Minibinder variants against endoribonuclease YoeB

Target, bacterial endoribonuclease YoeB: MTWKIEFSRNTLKDAKKLKSAKLDGNLKELLNILKSNPYEPPYEKLSGNLKGYYSRRINIKHRLVYRVDDNNKTIKILSVWSHYE

Starting binder: SKRAKKLKKEALIFLDDYAKDNPDDDDVVAYYRKKARSKLFLRIAEVILRRDPDGSPEVLIQKAFVTATLLPDDEDAVTDAQVESVVSIMLPPP

All structures and binding effects described here were computed, and experiments would be needed to confirm them.

1. The first mutant, made with the starting binder as the parent sequence, carried Asp73→Ser. This loop aspartate had formed a salt bridge with target Lys19. Predicted binding was essentially unchanged, and the swap was not kept. Serine only grazed the lysine, which suggested that the bridge was worth little, as is common for charge pairs that compete with water.

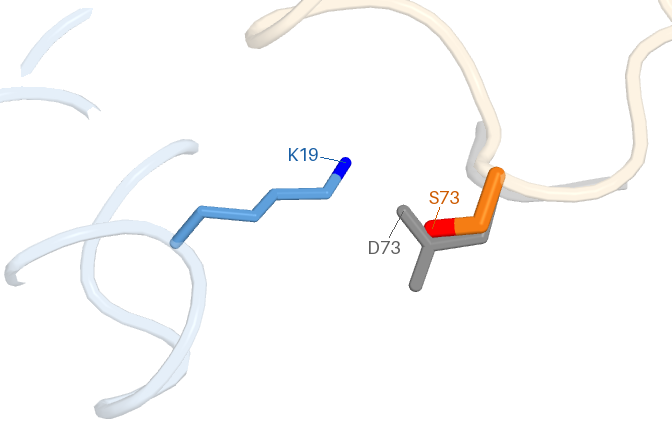
Asp73→Ser beside target Lys19, with the old side chain in gray, the new one in orange and the target residue in blue. Throughout, dashed lines are the polar contacts of just the one model drawn; a bond that most other predictions lack is treated as absent in the text.

2. Asp17→Lys reversed the charge of a helix 1 residue that had paired with target Arg9. The mutant came out level with the parent sequence in the prediction and was set aside. Lys17 made no lasting contact with the target, and binder Phe14 no longer rested against Arg9. Binder Asp21 also paired with that arginine, perhaps making Asp17 dispensable.

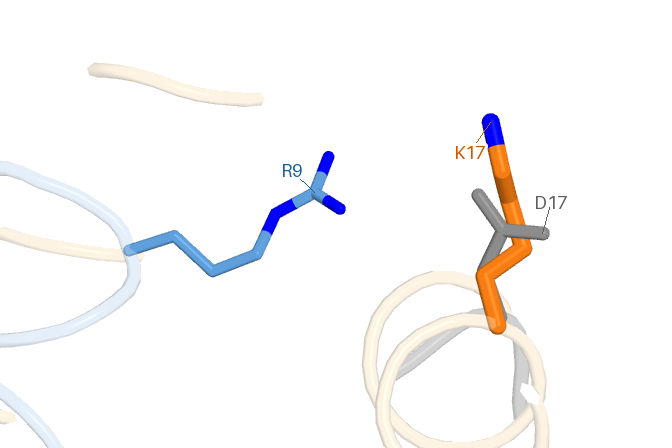
Asp17→Lys, shown with target Arg9.

3. Asp17→Met/Val28→Asp changed the same partner of target Arg9 together with a helix 2 valine that had lain against target Lys13. Predicted affinity was far lower, and both swaps were dropped. The binder could not be placed reliably, so its new contacts were unknown. Since position 17 had tolerated lysine, the likelier cause was a charge at position 28 where nonpolar packing had been, although neither swap was tested alone.

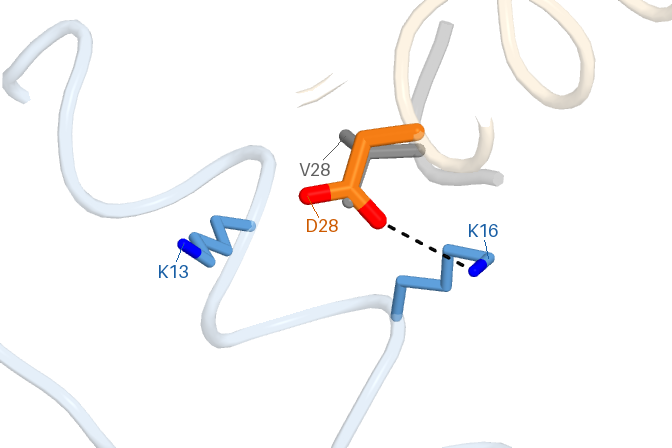
Val28→Asp, shown with target Lys13 and Lys16.

4. Thr69→Asp altered a helix 4 residue that had touched target Ala15 and Lys19 and hydrogen-bonded to that lysine through its backbone. The swap was expected to hurt and was not kept. Asp69 retained the Ala15 contact and the hydrogen bond but stopped packing against Lys19. Binder Leu70 lost its backbone hydrogen bond to target Lys28, while binder Tyr32 gained contact with target Lys16. Partly burying a carboxylate may have cost more than the nearby lysines could repay.

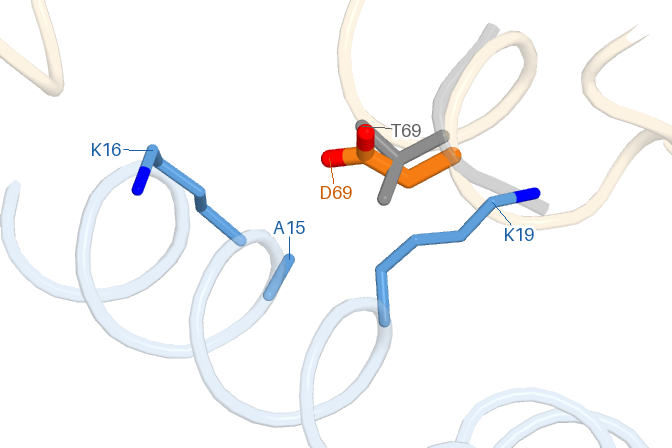
Thr69→Asp, shown with target Ala15, Lys16 and Lys19.

5. Leu71→Trp enlarged a loop residue whose backbone had hydrogen-bonded to target Lys19. This mutant fell far behind in the prediction and was discarded. No dependable binding arrangement emerged, and the old contact did not explain why, since tryptophan has the same backbone. The large ring may have disturbed the loop or the binder's own packing.

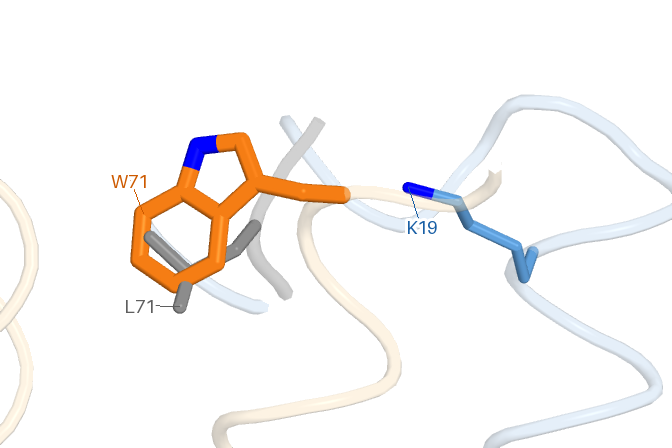
Leu71→Trp overlaid on the pose of the parent sequence, with target Lys19.

6. Ile13→Lys/Met90→Phe combined swaps in helices 1 and 5. Ile13 had made no consistent target contact, whereas Met90 had leaned on target Phe7 and shared a backbone-to-backbone hydrogen bond with target Ile5. Predicted affinity stayed about the same, and neither swap was retained. Lys13 of the binder remained uninvolved. Phe90 packed against target Ile5, Phe7 and Leu31, but the hydrogen bond to Ile5 disappeared, as did the one between binder Leu70 and target Lys28. Added nonpolar contact may have roughly offset those losses.

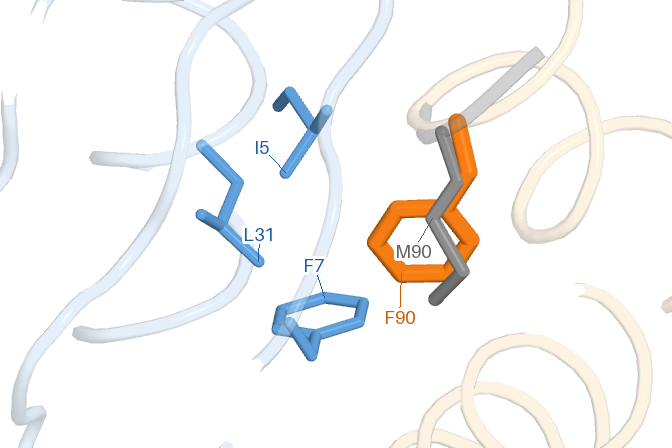
Met90→Phe, shown with target Ile5, Phe7 and Leu31.

7. Asp25→Glu/Gln62→Trp lengthened a loop residue that had packed and formed a salt bridge with target Lys13, and replaced a helix 4 glutamine lying against target Phe7 and Ser8. Predicted binding was much weaker, so the parent sequence stood. The modelled complex was too uncertain for contacts to be read. Crowding by tryptophan seemed a more plausible cause than the conservative change at position 25, but the two effects were not separated.

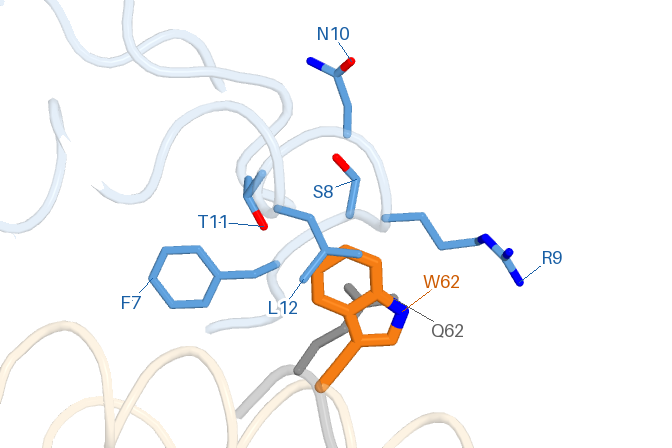
Gln62→Trp, shown with the target stretch from Phe7 to Leu12.

8. Tyr32→Glu replaced a helix 2 tyrosine that had both covered target Leu12 and hydrogen-bonded to its backbone. The swap was expected to hurt badly and was rejected. Glu32 hardly reached the leucine, the binder shifted on the target, and binder Leu70 lost its hydrogen bond to target Lys28. A short, charged side chain probably could supply neither the ring's nonpolar surface nor the hydroxyl's hydrogen bond.

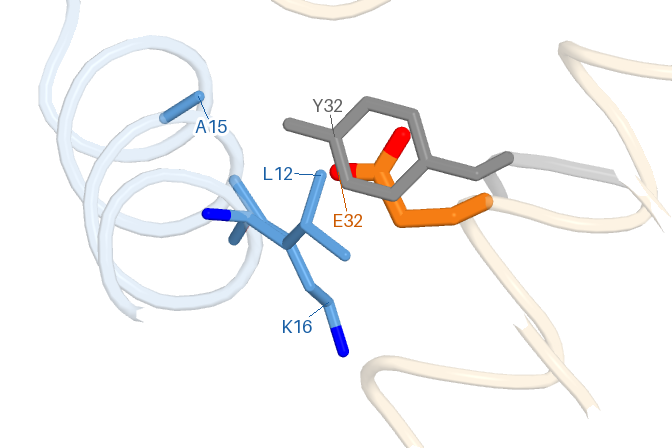
Tyr32→Glu, shown with target Leu12, Ala15 and Lys16.

9. Tyr32→Gln put a neutral amide in place of the same partner of target Leu12. Predicted affinity was lower than for the parent sequence, and tyrosine stayed. Gln32 preserved the hydrogen bond to the leucine's backbone but not the packing. Binder Leu70 also lost touch with target Leu27, while binder Pro93 met target Thr2. The hydrogen bond alone was apparently insufficient, pointing to a role for the ring itself.

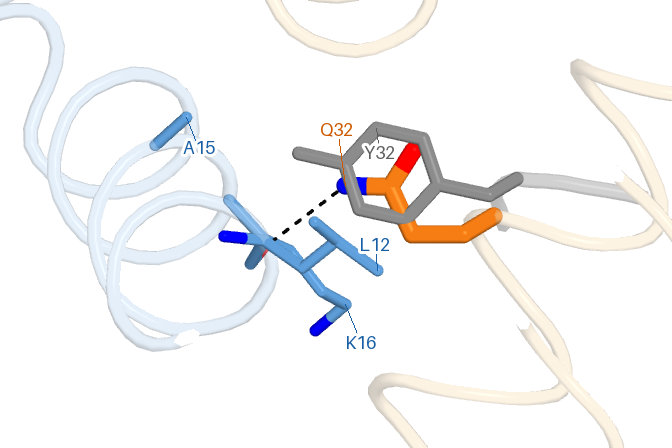
Tyr32→Gln, shown with target Leu12, Ala15 and Lys16.

10. Ser88→Asp added a negative charge in helix 5, where the serine's backbone had hydrogen-bonded to target Lys35. The prediction showed no real difference, and the swap was left out. Asp88 made the same bond and no salt bridge, consistent with a contact that depended little on the side chain.

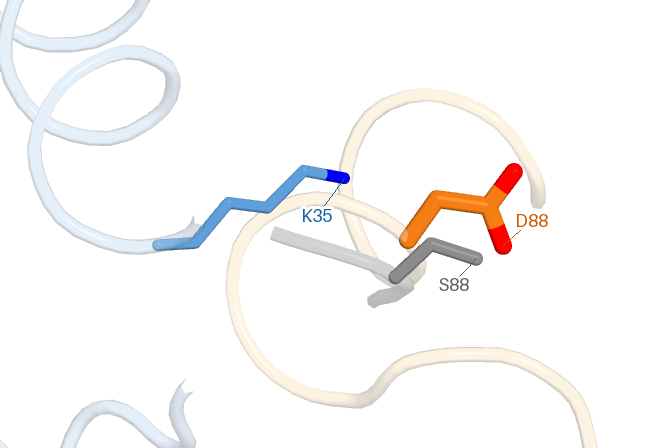
Ser88→Asp, shown with target Lys35.

11. Ile89→Leu moved the branch point of a helix 5 side chain that had sat against target Lys28 and Leu31. The mutant came out ahead in the prediction and became the parent sequence. Leu89 held both contacts and also reached target Asn32. Further along the binder, Leu91 gained packing with target Lys4 and a backbone hydrogen bond to target Lys35, and Pro93 touched target Thr2. Leucine's shape probably fitted the target helix better and let the binder's tail settle closer.

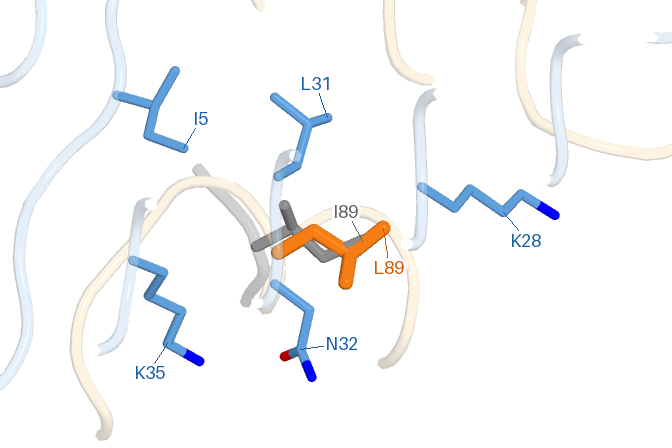
Ile89→Leu, shown with target Ile5, Lys28, Leu31, Asn32 and Lys35.

12. Lys63→Asn shortened and neutralized a helix 4 residue that had rested on target Phe7. Predicted binding was stronger, and the swap joined Leu89 in the parent sequence. Asn63 hydrogen-bonded to the backbone of target Ile5 and Phe7, and binder Gln62 now did so with target Phe7 and Arg9, giving up its packing on Phe7. In the tail, Leu91 lost its bond to target Lys35 and Pro92 its contact with target Lys4. A short amide likely suited the target strand's backbone, and removing a positive charge near this lysine-rich surface may also have contributed.

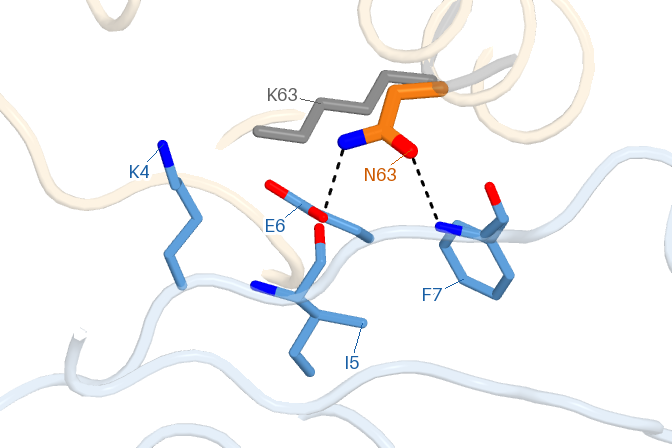
Lys63→Asn, shown with target Lys4, Ile5, Glu6 and Phe7.

13. Tyr32→Ser/Phe65→Trp shrank one residue and enlarged another, in helices 2 and 4. Both had pressed against target Leu12, with the tyrosine also bonding to its backbone. The pair came out behind in the prediction and was dropped. Trp65 stayed on the leucine, but Ser32 scarcely met it. Binder Phe14 lost contact with Leu12 as binder Tyr18 and Val28 gained it, and Gln62 regained packing on target Phe7. Target Arg9 lost both its contact with Tyr18 and its salt bridge to binder Asp21. The result fitted the earlier losses at position 32, though a cost from Trp65 could not be excluded.

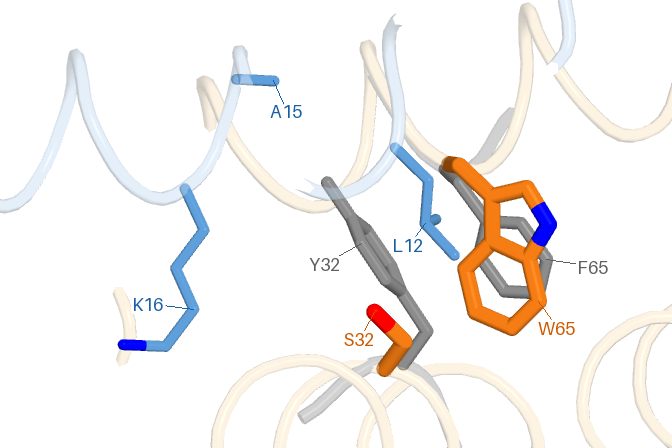
Tyr32→Ser/Phe65→Trp, shown with target Leu12, Ala15 and Lys16.

14. Asp25→Phe put an aromatic ring at the loop position that had packed and paired with target Lys13. Predicted affinity hardly moved, and aspartate was retained. Phe25 lay against the lysine without a salt bridge, and binder Tyr18 picked up target Leu12. Either the bridge mattered little or nonpolar contact made up for it.

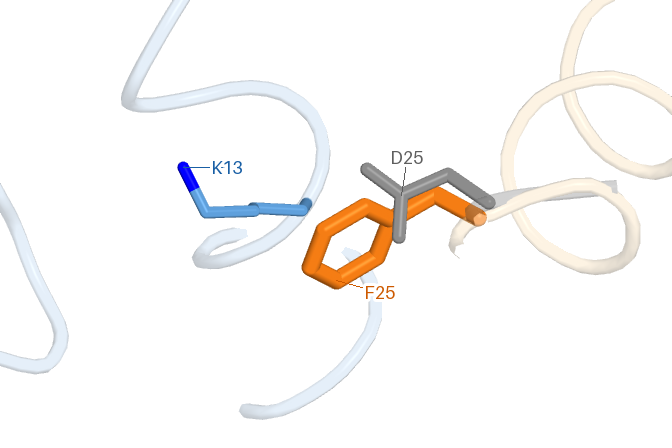
Asp25→Phe, shown with target Lys13.

15. Thr69→Ala trimmed the helix 4 side chain that had touched target Ala15 and Lys19. The swap was expected neither to help nor to hurt and was not adopted. Alanine gave up the packing but kept the backbone hydrogen bond to Lys19, so threonine's side-chain contacts appeared to add little.

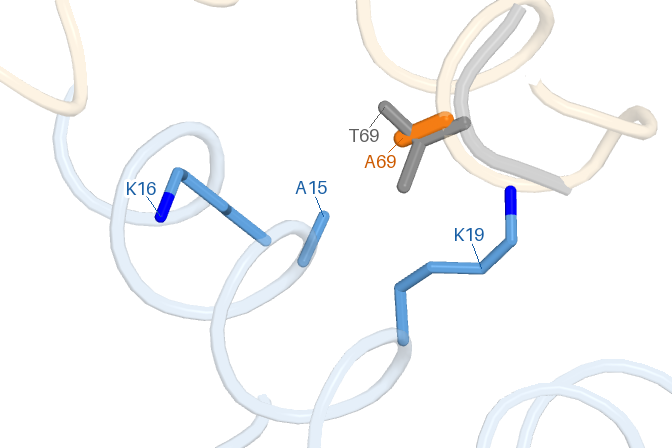
Thr69→Ala, shown with target Ala15, Lys16 and Lys19.

16. Thr69→Trp placed a much larger residue at the same site against target Ala15 and Lys19. Predicted binding was far weaker, and threonine remained. Trp69 touched target Ala15, Leu18, Lys19 and Leu27, kept the bond to Lys19 and added one to the Ala15 backbone. However, binder Asp25 lost its packing and salt bridge with target Lys13, and binder Asn63 its bond to target Phe7. The ring may have acted as a wedge, gaining local contacts at the expense of the wider fit.

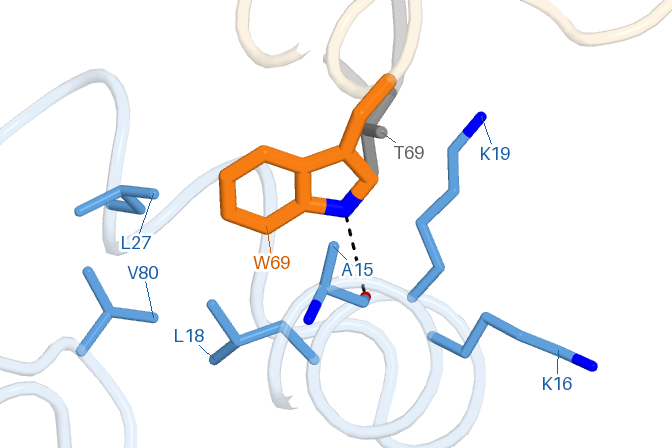
Thr69→Trp, shown with target Ala15, Lys16, Leu18, Lys19, Leu27 and Val80.

17. Gln62→Leu/Ser88→Gly changed helices 4 and 5. Gln62 had hydrogen-bonded to the backbone of target Phe7 and Arg9 and lain against target Ser8 and Arg9, while the Ser88 backbone had bonded to target Lys35. Predicted affinity was higher, and both swaps entered the parent sequence. Leu62 spread across target Phe7, Ser8, Arg9 and Leu12, and Gly88 kept the backbone bond. Binder Tyr18 moved from Arg9 to Leu12, binder Glu58 packed against Arg9, and Pro92 returned to target Lys4, although Asn63 lost its bonds to the target strand. Nonpolar packing by leucine was a plausible source of the gain, but neither swap was tested alone.

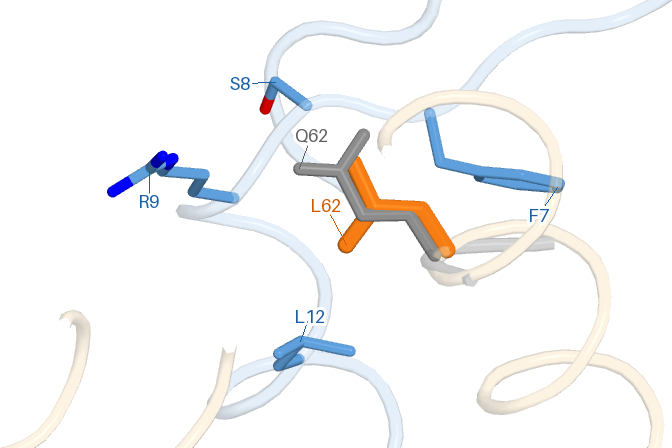
Gln62→Leu, shown with target Phe7, Ser8, Arg9 and Leu12.

18. Asp21→Glu/Val59→Ser altered a helix 1 salt-bridge partner of target Arg9 and a helix 4 valine that had touched target Glu6. The mutant roughly tied with the parent sequence in the prediction and was not carried forward. Glu21 maintained the bridge, while Ser59 only brushed target Lys4 and Glu6. The flexible arginine could apparently accept either acid, and the valine contact seemed minor.

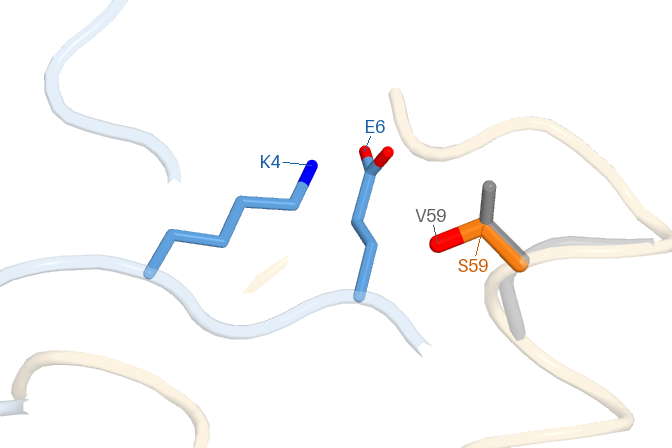
Val59→Ser, shown with target Lys4 and Glu6.

19. Glu58→Lys reversed the charge of a helix 4 residue that had packed against target Arg9 and formed a salt bridge with it. Predicted binding was about as strong as before, and the parent sequence was left unchanged. Lys58 made only marginal contact with the arginine. As at position 17, one acidic partner of Arg9 seemed expendable, perhaps because binder Asp21 remained.

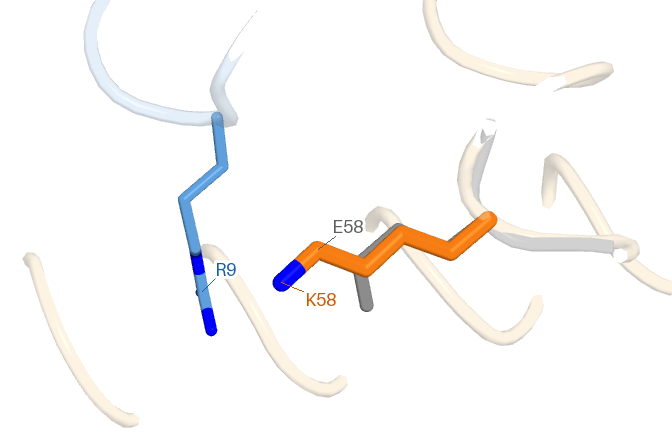
Glu58→Lys, shown with target Arg9.

The best design overall was mutant 17, which carried Gln62→Leu/Lys63→Asn/Ser88→Gly/Ile89→Leu. It came out far ahead of the starting binder in the prediction, and its interface was modelled with confidence.

Final binder: SKRAKKLKKEALIFLDDYAKDNPDDDDVVAYYRKKARSKLFLRIAEVILRRDPDGSPEVLILNAFVTATLLPDDEDAVTDAQVESVVGLMLPPP

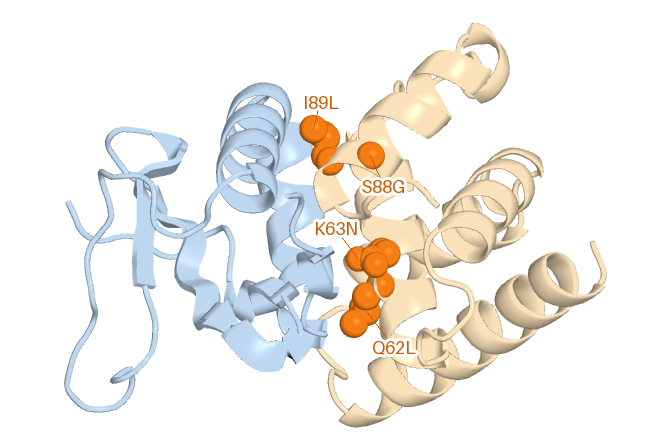
The whole final complex, with the target in pale blue, the binder in pale orange and the side chains that differ from the start as orange spheres.

Against YoeB, the predictions favored a well-fitted nonpolar center over target Phe7 and Leu12, supplied by binder Phe14, Tyr18, Val28, Tyr32, Leu62, Phe65, Val66 and Met90. Position 32 did best with tyrosine, which offered both packing and a hydrogen bond. Leucine was preferred to isoleucine at position 89, against target Lys28, Leu31 and Asn32, and asparagine to lysine at position 63, although its hydrogen bonds did not persist in the final design. Leucine at 62 was favored in combination with glycine at 88. Position 69 called for a small, uncharged residue such as threonine or alanine.

Around that center, binder backbone groups at positions 69 to 71 and 88 bonded to target lysines, the Met90 backbone paired with target Ile5, and acidic side chains met target Lys4, Arg9, Lys13, Lys16 and Lys19. The salt bridges from binder positions 17, 25, 58 and 73 could each be removed with little predicted effect. The predictions argued against losing the ring at 32, placing aspartate at 69, or putting tryptophan at 69 or 71. Less certainly, because they appeared only in double mutants, aspartate at 28 and tryptophan at 62 were also disfavored.